# An antibody Fv against an anti-sigma factor antagonist, residue by residue

The starting design is an antibody Fv that sits with its heavy chain over a hydrophobic patch and its light chain along a neighbouring strand and helix. Its target is an anti-sigma factor antagonist from the Bacteroidota/Chlorobiota group.

Target sequence: MGLIKIDELEKYVVVHLEGDFVSNDDINLLRSTLKSIAEKENNLTIVNLEKTNFLSSASMGVLLSSNAVFERNNGKLVLCKPNDYIRNLFKITKLDLILDIFPTQKEAEQKLEEFRKKEKL

Starting design: VH: QVQLQQSGAEVKKPGESLKISCEASGYSFTDDVIGWVRQMPGKGLEWMGIILPRFGASRYSPPFQGQVTITADRSITTAYLEWSSLKASDTAMYYCARIEVNDDNVYLDPWGQGTLVTVSS VL: DIQMTQSPDSLAVSLGERATINCESSQTLYYYDDDDGDHAWYQQKPGQPPKLLISWDGSRLSGVPDRFSGSGSGTSFTLTISSLQAEDVAVYYCQQFEYSEITFGQGTRLEIK

Predicted complex (target, then binder):
Amino acid sequence: MGLIKIDELEKYVVVHLEGDFVSNDDINLLRSTLKSIAEKENNLTIVNLEKTNFLSSASMGVLLSSNAVFERNNGKLVLCKPNDYIRNLFKITKLDLILDIFPTQKEAEQKLEEFRKKEKL
Amino acid sequence: QVQLQQSGAEVKKPGESLKISCEASGYSFTDDVIGWVRQMPGKGLEWMGIILPRFGASRYSPPFQGQVTITADRSITTAYLEWSSLKASDTAMYYCARIEVNDDNVYLDPWGQGTLVTVSS
Amino acid sequence: DIQMTQSPDSLAVSLGERATINCESSQTLYYYDDDDGDHAWYQQKPGQPPKLLISWDGSRLSGVPDRFSGSGSGTSFTLTISSLQAEDVAVYYCQQFEYSEITFGQGTRLEIK
């Protein structure tokens, strides 16, 4: 069972995914949550996976499709702190070549800062 | 053996559209990642972006975001690079390459033979 | 943004002598592990596509002569040709992958002195 916690900060949003994201309810909650954030003015977003145990292939598909939604809304979605299982899942699927995934939240924040500076130019 | 066969040379005018192709043989396309590299006359190699045909997901190097479209058709094991409106500065050799992933390392092997695109009045 | 700078831009070496090409990255951050040899080397002869020579682990691809070797760590990487042959005349590129970004060096033209 997955839980989503949102920290809306001044410059970006941190979305914490906790537990297992495998059921249709988990997948739908993730999709609707990320879509709602992508449509906001403050949509530079970090998905923090530190407390995420498992992601289904469908949940990873939501992260991929949400990445495209953020892009269309001139936002940015980045991920951080996957456990070893989730990190391997990104590598096996090669989604780490599409998604921005960082070992730490600090690195994810740096990526968003770079993006924000480029958008103002 | 995996081979990448690119479409033939193109001579175009500014403002015209163009779609060039990269056909994979050796039949590992389903899980392949195909990348595109530009080489302007007398210049070095420039990374453009990739596509994961399995997911229909693409990622662009920042200078090329919004400038080209990378797509794939899994039914004919072919990746595409497309311009909606060519510029004279698009004159270059364009290579496709299969992206190899080995334990966090990413490199390009094999390469297509290249497609020369000439854009002039 | 990650930049890869090769040195020298061009190099002339006598047949049978050692050629050394250096590649420096602007950052050392790695995706999951701080692995050494997070680089690849490519050879491009005139009129041909680039060809992978050296993969990340220092391994030569099948068919690449023993005279080619790659080494380095952190931000600094080296391609060495221990005994230059006539067929080694080409442009050489280093390549790095970091945080979903692929970056090439600007290239080094190798010629026979």
């Amino acid at each position: 069972m997955g839980l989503i916690k949102i920290d809306e900060l001044e410059k970006y949003v941190v979305v914490h995914l906790e537990g297992d994201f495998v059921s249709n309810d988990d997948i739908n909650l993730l999709r609707s949550t990320l879509k709602s954030i992508a449509e906001k003015e403050n949509n530079l977003t970090i998905v923090n996976l530190e407390k995420t145990n498992f992601l289904s292939s469908a949940s990873m598909g939501v992260l991929l499709s949400s990445n495209a939604v953020f892009e269309r809304n001139n936002g940015k979605l980045v991920l951080c702190k996957p456990n070893d299982y989730i990190r391997n899942l990104f590598k096996i699927t090669k989604l780490d070549l599409i998604l921005d995934i960082f070992p730490t939240q600090k690195e994810a924040e740096q990526k968003l800062e770079e993006f924000r500076k480029k958008e103002k130019l | 053996q995996v081979q990448l066969q690119q479409s033939g040379a193109e001579v175009k005018k500014p403002g015209e559209s163009l779609k060039i192709s990269c056909e994979a043989s050796g039949y590992s396309f389903t899980d392949d990642v195909i990348g595109w590299v530009r080489q302007m006359p007398g210049k070095g190699l420039e990374w453009m972006g990739i596509i994961l045909p399995r997911f229909g997901a693409s990622r662009y190097s920042p200078p090329f975001q919004g400038q080209v479209t990378i797509t794939a058709d899994r039914s004919i094991t072919t990746a595409y690079l497309e311009w909606s409106s060519l510029k004279a500065s698009d004159t270059a050799m364009y290579y496709c390459a299969r992206i190899e992933v080995n334990d966090d390392n990413v490199y390009l092997d094999p390469w297509g033979q290249g497609t020369l695109v000439t854009v002039s009045s | 943004d990650i930049q890869m700078t090769q040195s020298p831009d061009s190099l002339a070496v006598s047949l049978g002598e050692r050629a050394t090409i250096n590649c420096e990255s602007s950052q050392t951050l790695y995706y999951y592990d701080d692995d050494d040899g997070d680089h690849a080397w490519y050879q491009q002869k005139p009129g041909q596509p680039p060809k992978l020579l050296i993969s990340w682990d220092g391994s030569r691809l099948s068919g690449v002569p023993d005279r080619f070797s790659g080494s380095g760590s952190g931000t600094s990487f080296t391609l060495t040709i221990s005994s230059l042959q006539a067929e080694d005349v080409a442009v050489y590129y280093c390549q790095q992958f970091e945080y979903s970004e692929i970056t090439f060096g600007q290239g080094t033209r190798l010629e026979i002195k």

Every structure and outcome here comes from computed predictions, not from measurement. Binder residues are labelled HC (heavy chain) or LC (light chain), and unlabelled residues belong to the target. Numbering is sequential along each chain.

The patch consists of the helical residues Leu64, Leu95, Leu97 and Ile98, covered by HC Val33, HC Ile50, HC Leu52, HC Phe55, HC Ala57 and LC Phe97. HC Arg59 lies against Ile98, hydrogen-bonds to its backbone and forms a salt bridge with Asp100, close to the like charges of Lys76 and Lys111. LC Ser100 hydrogen-bonds to the backbone of Asp96 and Leu99, LC Tyr99 rests on Phe102, and HC Asp104 pairs with Lys91.

## CDR-H2 and the patch around Ile98

Round 1 introduces HC Ser58→Thr/LC Ile102→Met, a predicted improvement for binding. HC 58 only grazes Ile98 as either residue, and LC 102 has no lasting target contact before or after, so the contacts don't explain the gain. This design becomes the reference, the best so far, on which further mutations are made.

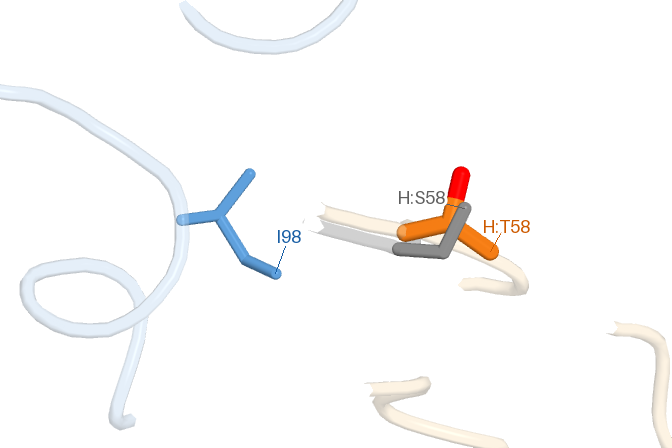
HC Ser58→Thr beside Ile98, with the old side chain in gray, the new one in orange and the target in blue. Dashes in these pictures mark polar contacts in a single prediction; the text follows the consensus of the predictions, so the two can differ.

In round 2, the binder carrying HC Asp31→Asn/HC Ala57→Tyr/LC Tyr32→Phe is computed to bind very unfavorably compared with the reference. HC Tyr57 reaches Leu64 and Ser65 but leaves Ile98, which suggests that the site suits a smaller side chain. HC Asn31 loses a backbone hydrogen bond to Lys94, LC Phe32 comes off Pro103, and light-chain salt bridges to Lys111 and Lys118 disappear. Any of these could contribute.

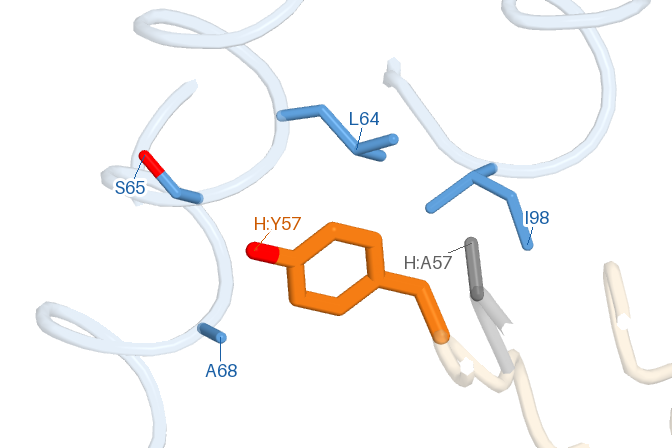
HC Ala57→Tyr with target Leu64, Ser65, Ala68 and Ile98.

The HC Arg59→Thr/LC Tyr32→Phe/LC Tyr99→Trp variant of round 3 is modelled as a much weaker binder than the reference. The light chain holds its ground: LC Trp99 stays on Phe102, and LC Phe32 trades Pro103 for Pro82, Arg87 and Ile101. Suspicion therefore falls on HC Thr59, which still meets Ile98 but, being short and neutral, keeps neither the backbone hydrogen bond nor the Asp100 salt bridge.

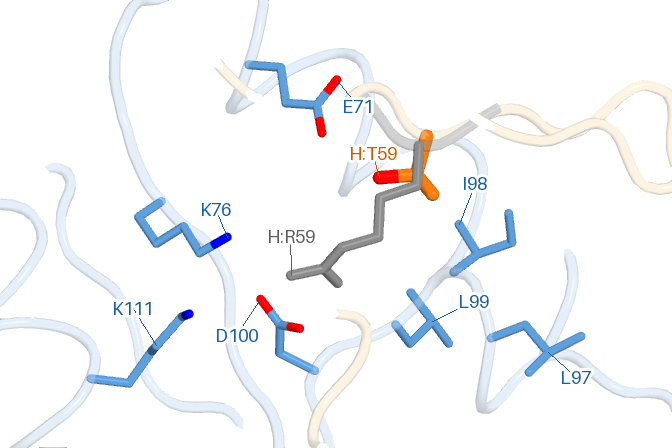
HC Arg59→Thr with target Lys76, Ile98, Asp100 and Lys111.

In round 4, HC Leu52→Phe/LC Tyr32→Trp/LC Glu101→Leu is expected to lower affinity. LC Trp32 spreads from Pro103 onto Pro82, Arg87, Ile101 and Phe102, and salt bridges to Arg87 and Lys94 appear elsewhere. However, HC Phe52 exchanges Ile98 for Thr93, and LC Leu101 gives up the glutamate's bridge to Lys111. Those losses may outweigh the added packing.

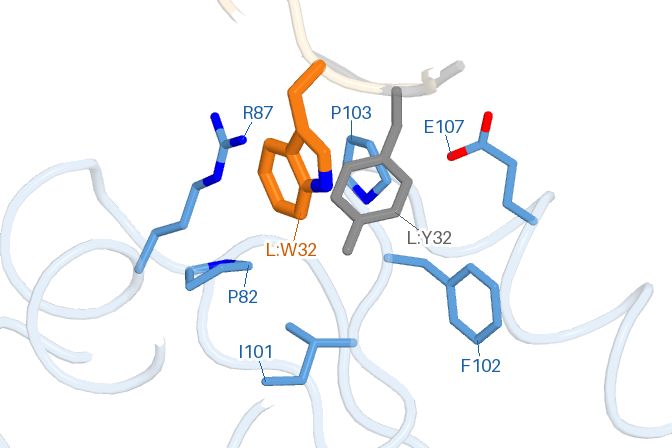
LC Tyr32→Trp with target Pro82, Arg87, Ile101, Phe102 and Pro103.

## The Leu64 edge and the Asp100 strand

Round 5 brings in HC Phe55→Thr/HC Thr58→Ile/LC Glu101→Gly, a large setback for predicted binding. The HC Phe55 ring spans Leu64, Thr93 and Leu95, whereas threonine reaches only Leu64. HC Ile58 remains marginal at Ile98, and LC Gly101 cannot pair with Lys111. The Fv also shifts, and the hydrogen bond from HC Arg59 moves from the backbone of Ile98 to that of Leu97.

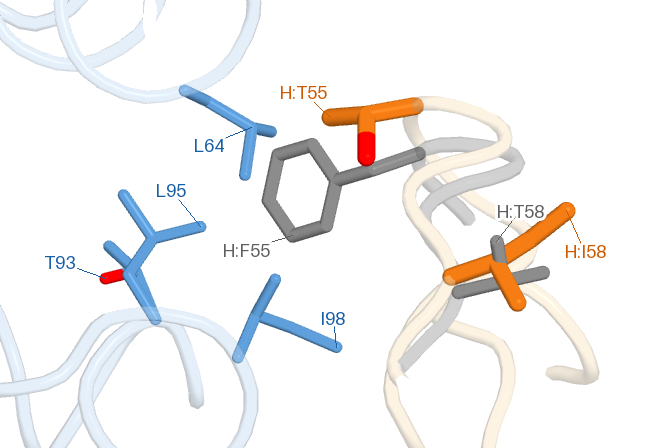
HC Phe55→Thr/HC Thr58→Ile with target Leu64, Thr93, Leu95 and Ile98.

Computationally, the round 6 binder carrying HC Asp31→Glu/HC Phe55→Tyr/LC Tyr32→Lys binds comparably to the reference, which stays in place. HC Glu31 preserves the backbone hydrogen bond to Lys94, and HC Tyr55 keeps a ring on Leu64 and Leu95. LC Lys32 makes no lasting contact, so the original tyrosine's contact with Pro103 may be worth little.

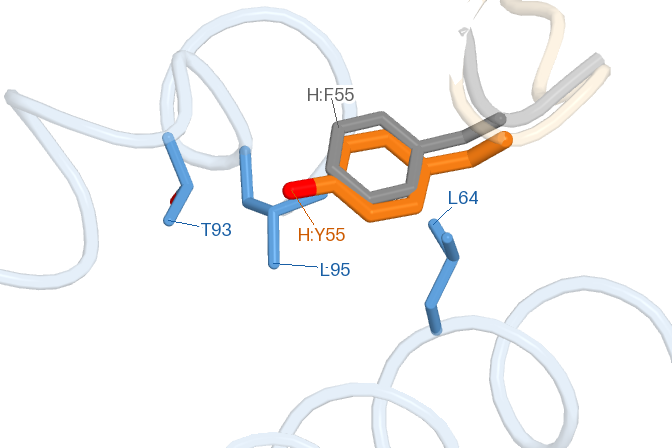
HC Phe55→Tyr with target Leu64, Thr93 and Leu95.

Round 7's HC Asp31→Glu/HC Phe55→Ser/LC Tyr99→His variant is predicted to be a weaker binder than the reference. HC Glu31 behaves as before, but HC Ser55 merely brushes Leu64, and LC His99 loosens the contact with Phe102. Together with rounds 5 and 6, this suggests that the two target leucines need a broad nonpolar face at HC 55, which small hydroxyl-bearing residues lack.

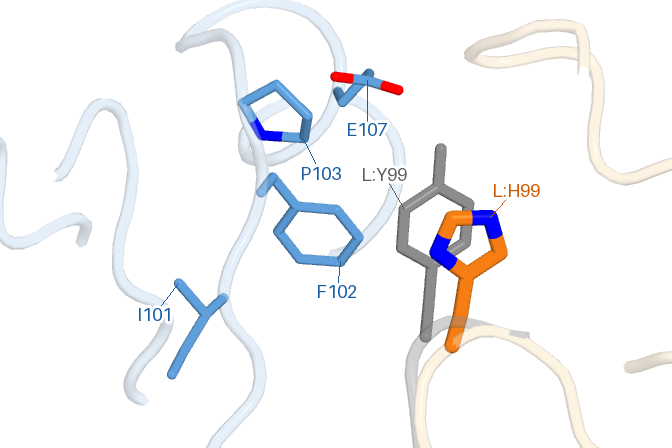
LC Tyr99→His with target Ile101, Phe102, Pro103 and Glu107.

In round 8, HC Thr58→Tyr/HC Arg59→Phe/LC Asp33→Tyr is expected to lower affinity sharply. The Fv cannot be placed reliably on the target, so there are no new contacts to read. Of the residues replaced, HC Thr58 and LC Asp33 only skim Ile98 and Pro103 respectively. Losing the arginine's bonds is a plausible cause, though the added bulk could matter too.

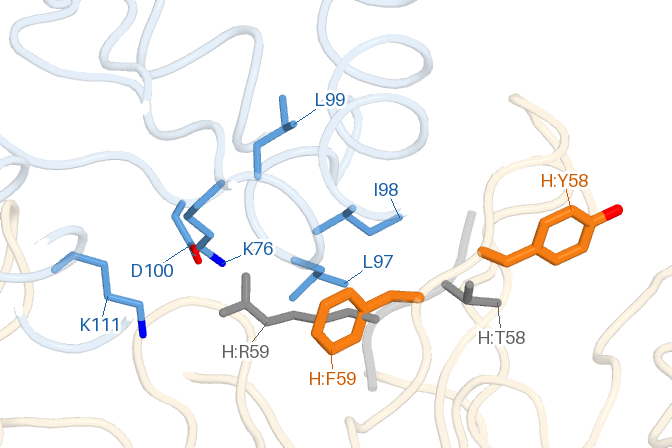
HC Thr58→Tyr/HC Arg59→Phe with target Lys76, Ile98, Asp100 and Lys111.

## The light-chain loops around Phe102 and Leu97

Introduced in round 9, HC Ile34→Val/HC Val101→Thr/LC Tyr32→Trp is a predicted improvement for binding. As in round 4, the large indole of LC Trp32 covers Pro82, Arg87, Ile101, Phe102 and Pro103, where tyrosine meets only Pro103. Proline rings and the flat face of arginine are good partners for an aromatic surface.

HC 34 stays out of the interface, HC Thr101 eases off Leu97, HC Leu52 leaves Ile98, and HC Asp32 gains a salt bridge to Lys94. The tryptophan offers the most visible explanation, although it is not tested alone. All three mutations enter the new reference.

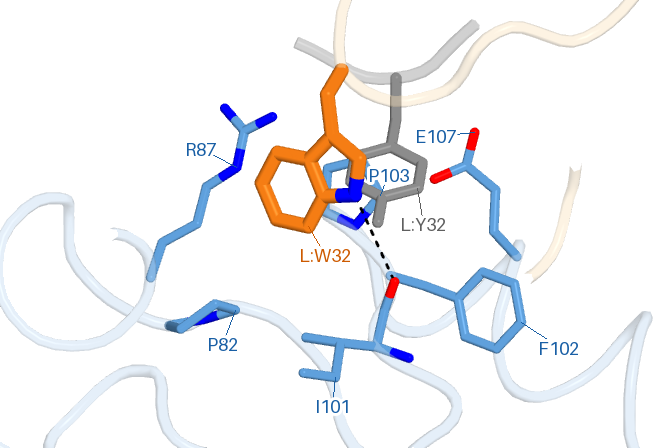
LC Tyr32→Trp among target Pro82, Arg87, Ile101, Phe102 and Pro103.

In round 10, the binder carrying HC Arg59→Tyr/LC Leu29→Tyr/LC Tyr99→Glu is computed to bind unfavorably compared with that reference. LC Glu99 swaps packing on Phe102 for a salt bridge to Lys111, near the like charge of Glu114, and LC Tyr29 just reaches Glu114. HC Tyr59 retains only a glancing contact with Ile98, so the new charge pair apparently cannot make up for the arginine's lost bonds.

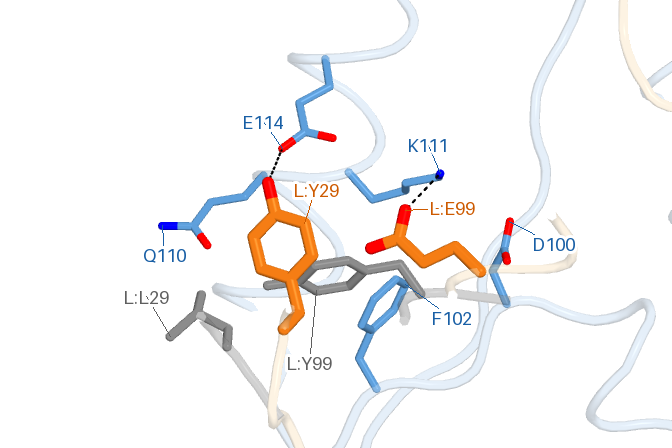
LC Leu29→Tyr/LC Tyr99→Glu with target Phe102, Lys111 and Glu114.

The HC Val33→Trp/HC Arg59→Phe/LC Ser100→Lys variant of round 11 is modelled as a far weaker binder than the reference. No trustworthy binding arrangement emerges. The mutations disturb the valine on Lys94 and Leu97, the arginine on Ile98 and Asp100, and the serine bonded to the target backbone all at once, so their effects cannot be separated.

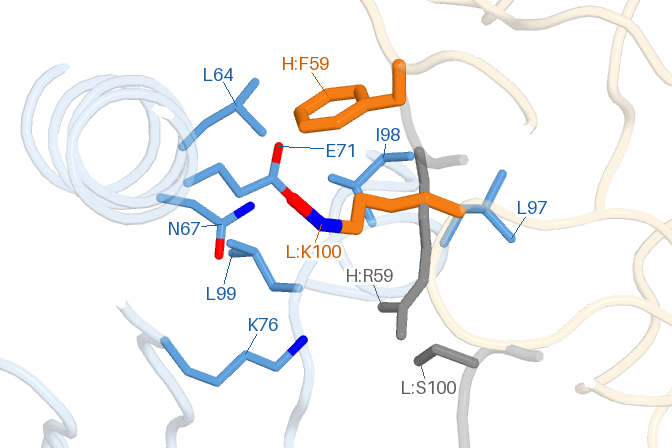
HC Arg59→Phe/LC Ser100→Lys with target Leu64, Lys76, Leu97, Ile98 and Leu99.

In round 12, HC Leu52→Phe/LC Tyr31→Ile/LC Ser100→Glu is expected to reduce affinity. LC Glu100 forfeits the serine's hydrogen bonds to the Asp96 and Leu99 backbone and sets a negative charge against target Asp100, a likely source of repulsion. Meanwhile, LC 31 moves from Glu107 to Pro103, and HC Phe52 adds Leu95 to its contact with Lys94.

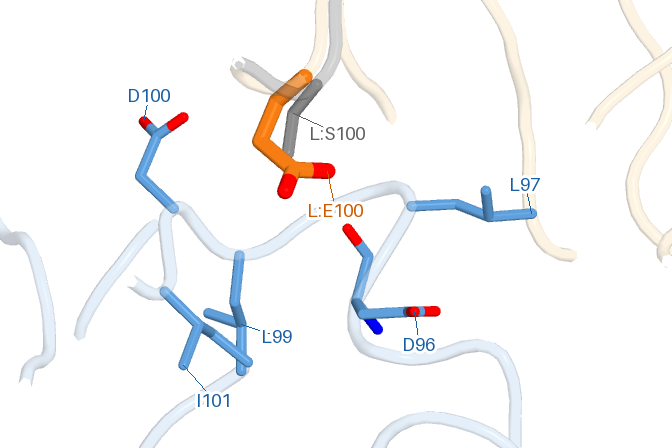
LC Ser100→Glu with target Asp96, Leu99 and Asp100.

Round 13 introduces HC Ile99→Val/LC Phe97→Trp/LC Tyr99→Asp, an improvement for predicted binding, and this becomes the reference. LC Asp99 leaves Phe102 to pair with Lys111 despite nearby Glu114, much as glutamate does in round 10, but here HC Arg59 is intact. LC Trp97 puts a larger ring on Leu97, and HC Thr101 settles against the same leucine, while HC 99 stays at its fringe. The charge pair and better cover of Leu97 may both help, even though LC Ser100 loses its bond to Asp96.

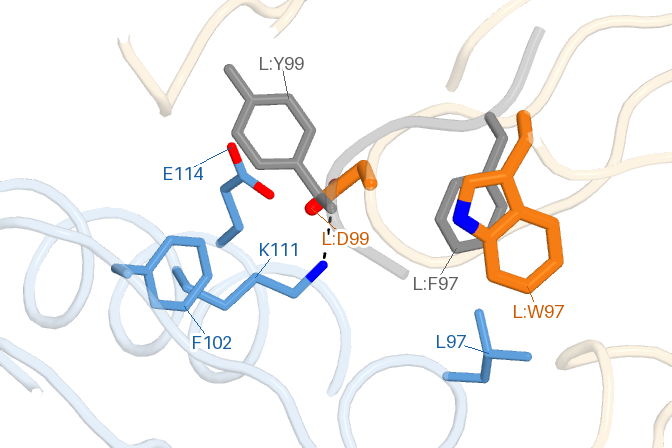
LC Phe97→Trp/LC Tyr99→Asp with target Leu97, Phe102, Lys111 and Glu114.

## Where CDR-H2 meets Ile98 and Asp100

Computationally, the round 14 binder carrying HC Arg59→Phe/LC Trp32→Tyr binds much less favorably than the reference. HC Phe59 finds hydrophobic partners in Leu64 and Ile98, but its ring cannot make the arginine's polar bonds. LC Tyr32 holds none of the tryptophan's surface. The Fv changes position, with HC Ile50 leaving Leu97 and Ile98, which suggests that one or both of the replaced residues help orient it.

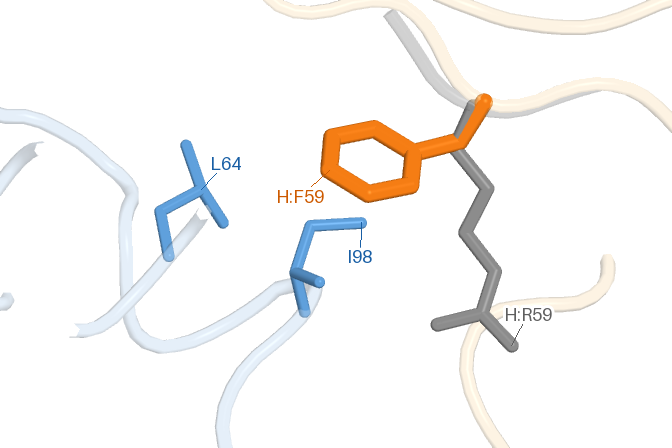
HC Arg59→Phe with target Leu64 and Ile98, the old binder superimposed on the new pose.

Round 15's HC Val33→Leu/HC Ala57→Thr/HC Arg59→Ile variant is predicted to be a much weaker binder than the reference. HC Thr57 keeps the alanine's partners, but HC Leu33 moves from Leu97 to Ile98, and HC Ile50 loses both. HC Ile59 lies against Ile98 with no hydrogen bond or salt bridge. As in round 3, packing alone seems insufficient there.

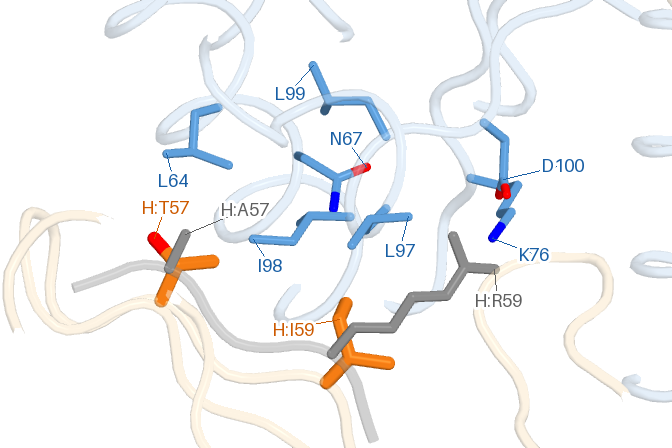
HC Ala57→Thr/HC Arg59→Ile with target Leu64, Ile98 and Asp100.

In round 16, HC Ile50→Phe/HC Arg59→His is expected to lower affinity greatly. HC Phe50 still covers Leu97 and Ile98, whereas HC His59 hardly reaches Ile98 and misses Asp100. Histidine is shorter than arginine and mostly uncharged at neutral pH, so it is probably a poor substitute. The bridge from HC Asp32 to Lys94 also goes.

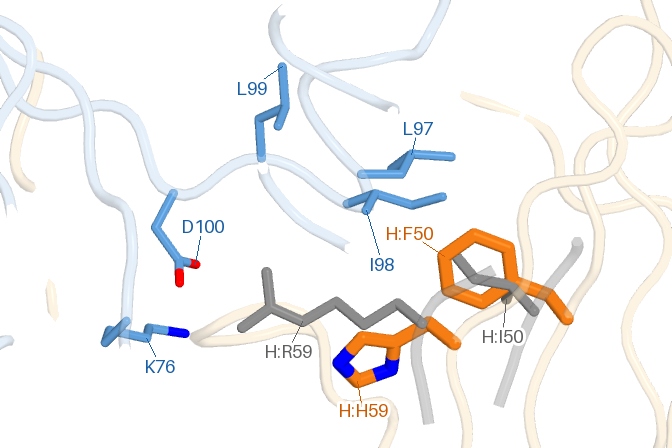
HC Ile50→Phe/HC Arg59→His with target Leu97, Ile98 and Asp100.

Introduced in round 17, HC Arg59→Pro/LC Tyr31→Phe is a major predicted setback for binding. Proline keeps only the packing on Ile98 and may also strain the binder's backbone. LC Phe31 trades the tyrosine's hold on Phe102, Pro103 and Glu107 for a faint contact with Gln110. The Fv moves again, taking HC Ile50 off Leu97 and Ile98.

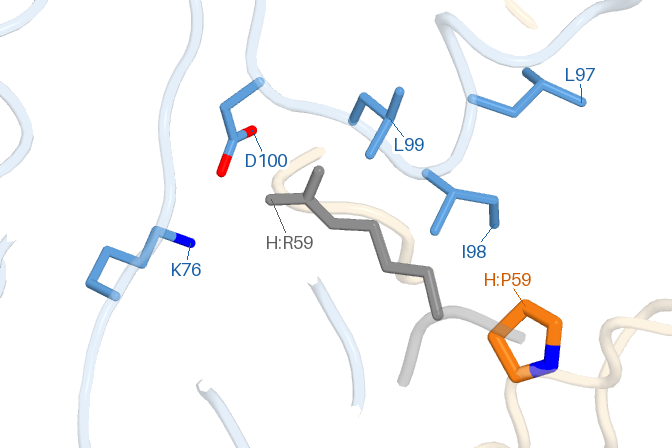
HC Arg59→Pro with target Lys76, Leu97, Ile98 and Asp100.

## The interface as a whole

The best design overall is that of round 13, predicted to bind far better than the start. It carries HC Ile34→Val/HC Ser58→Thr/HC Ile99→Val/HC Val101→Thr and LC Tyr32→Trp/LC Phe97→Trp/LC Tyr99→Asp/LC Ile102→Met, and its interface is modelled with confidence.

Final design: VH: QVQLQQSGAEVKKPGESLKISCEASGYSFTDDVVGWVRQMPGKGLEWMGIILPRFGATRYSPPFQGQVTITADRSITTAYLEWSSLKASDTAMYYCARVETNDDNVYLDPWGQGTLVTVSS VL: DIQMTQSPDSLAVSLGERATINCESSQTLYYWDDDDGDHAWYQQKPGQPPKLLISWDGSRLSGVPDRFSGSGSGTSFTLTISSLQAEDVAVYYCQQWEDSEMTFGQGTRLEIK

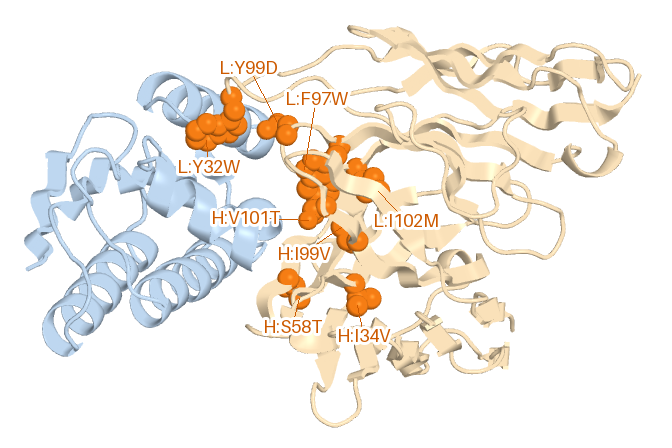
The whole final complex, with the target in pale blue, the binder in pale orange and side chains that differ from the start as orange spheres.

The predictions favor a binder that covers Leu64, Leu95, Leu97 and Ile98 with well-fitted hydrophobic side chains: aliphatic at HC 33, HC 50 and HC 52, small at HC 57, and aromatic at HC 55 and LC 97. Beside that patch, they most consistently favor arginine at HC 59, which reaches both the Ile98 backbone and Asp100. Every variant lacking it fares worse.

On the light-chain side, they favor tryptophan at LC 32 over the surface between Pro82 and Pro103, tyrosine at LC 31 and a small serine at LC 100. The target's basic rim suits acidic partners, with HC Asp32 at Lys94, HC Asp104 and LC Asp34 at Arg87 and Lys91, LC Asp99 at Lys111 and LC Asp1 at Lys118.

The predictions disfavor replacing HC Arg59, putting small polar residues at HC 55, adding rings at HC 52 or HC 57, and placing long charged side chains at LC 100. Because every round changes several residues together, each of these preferences is an inference from combinations.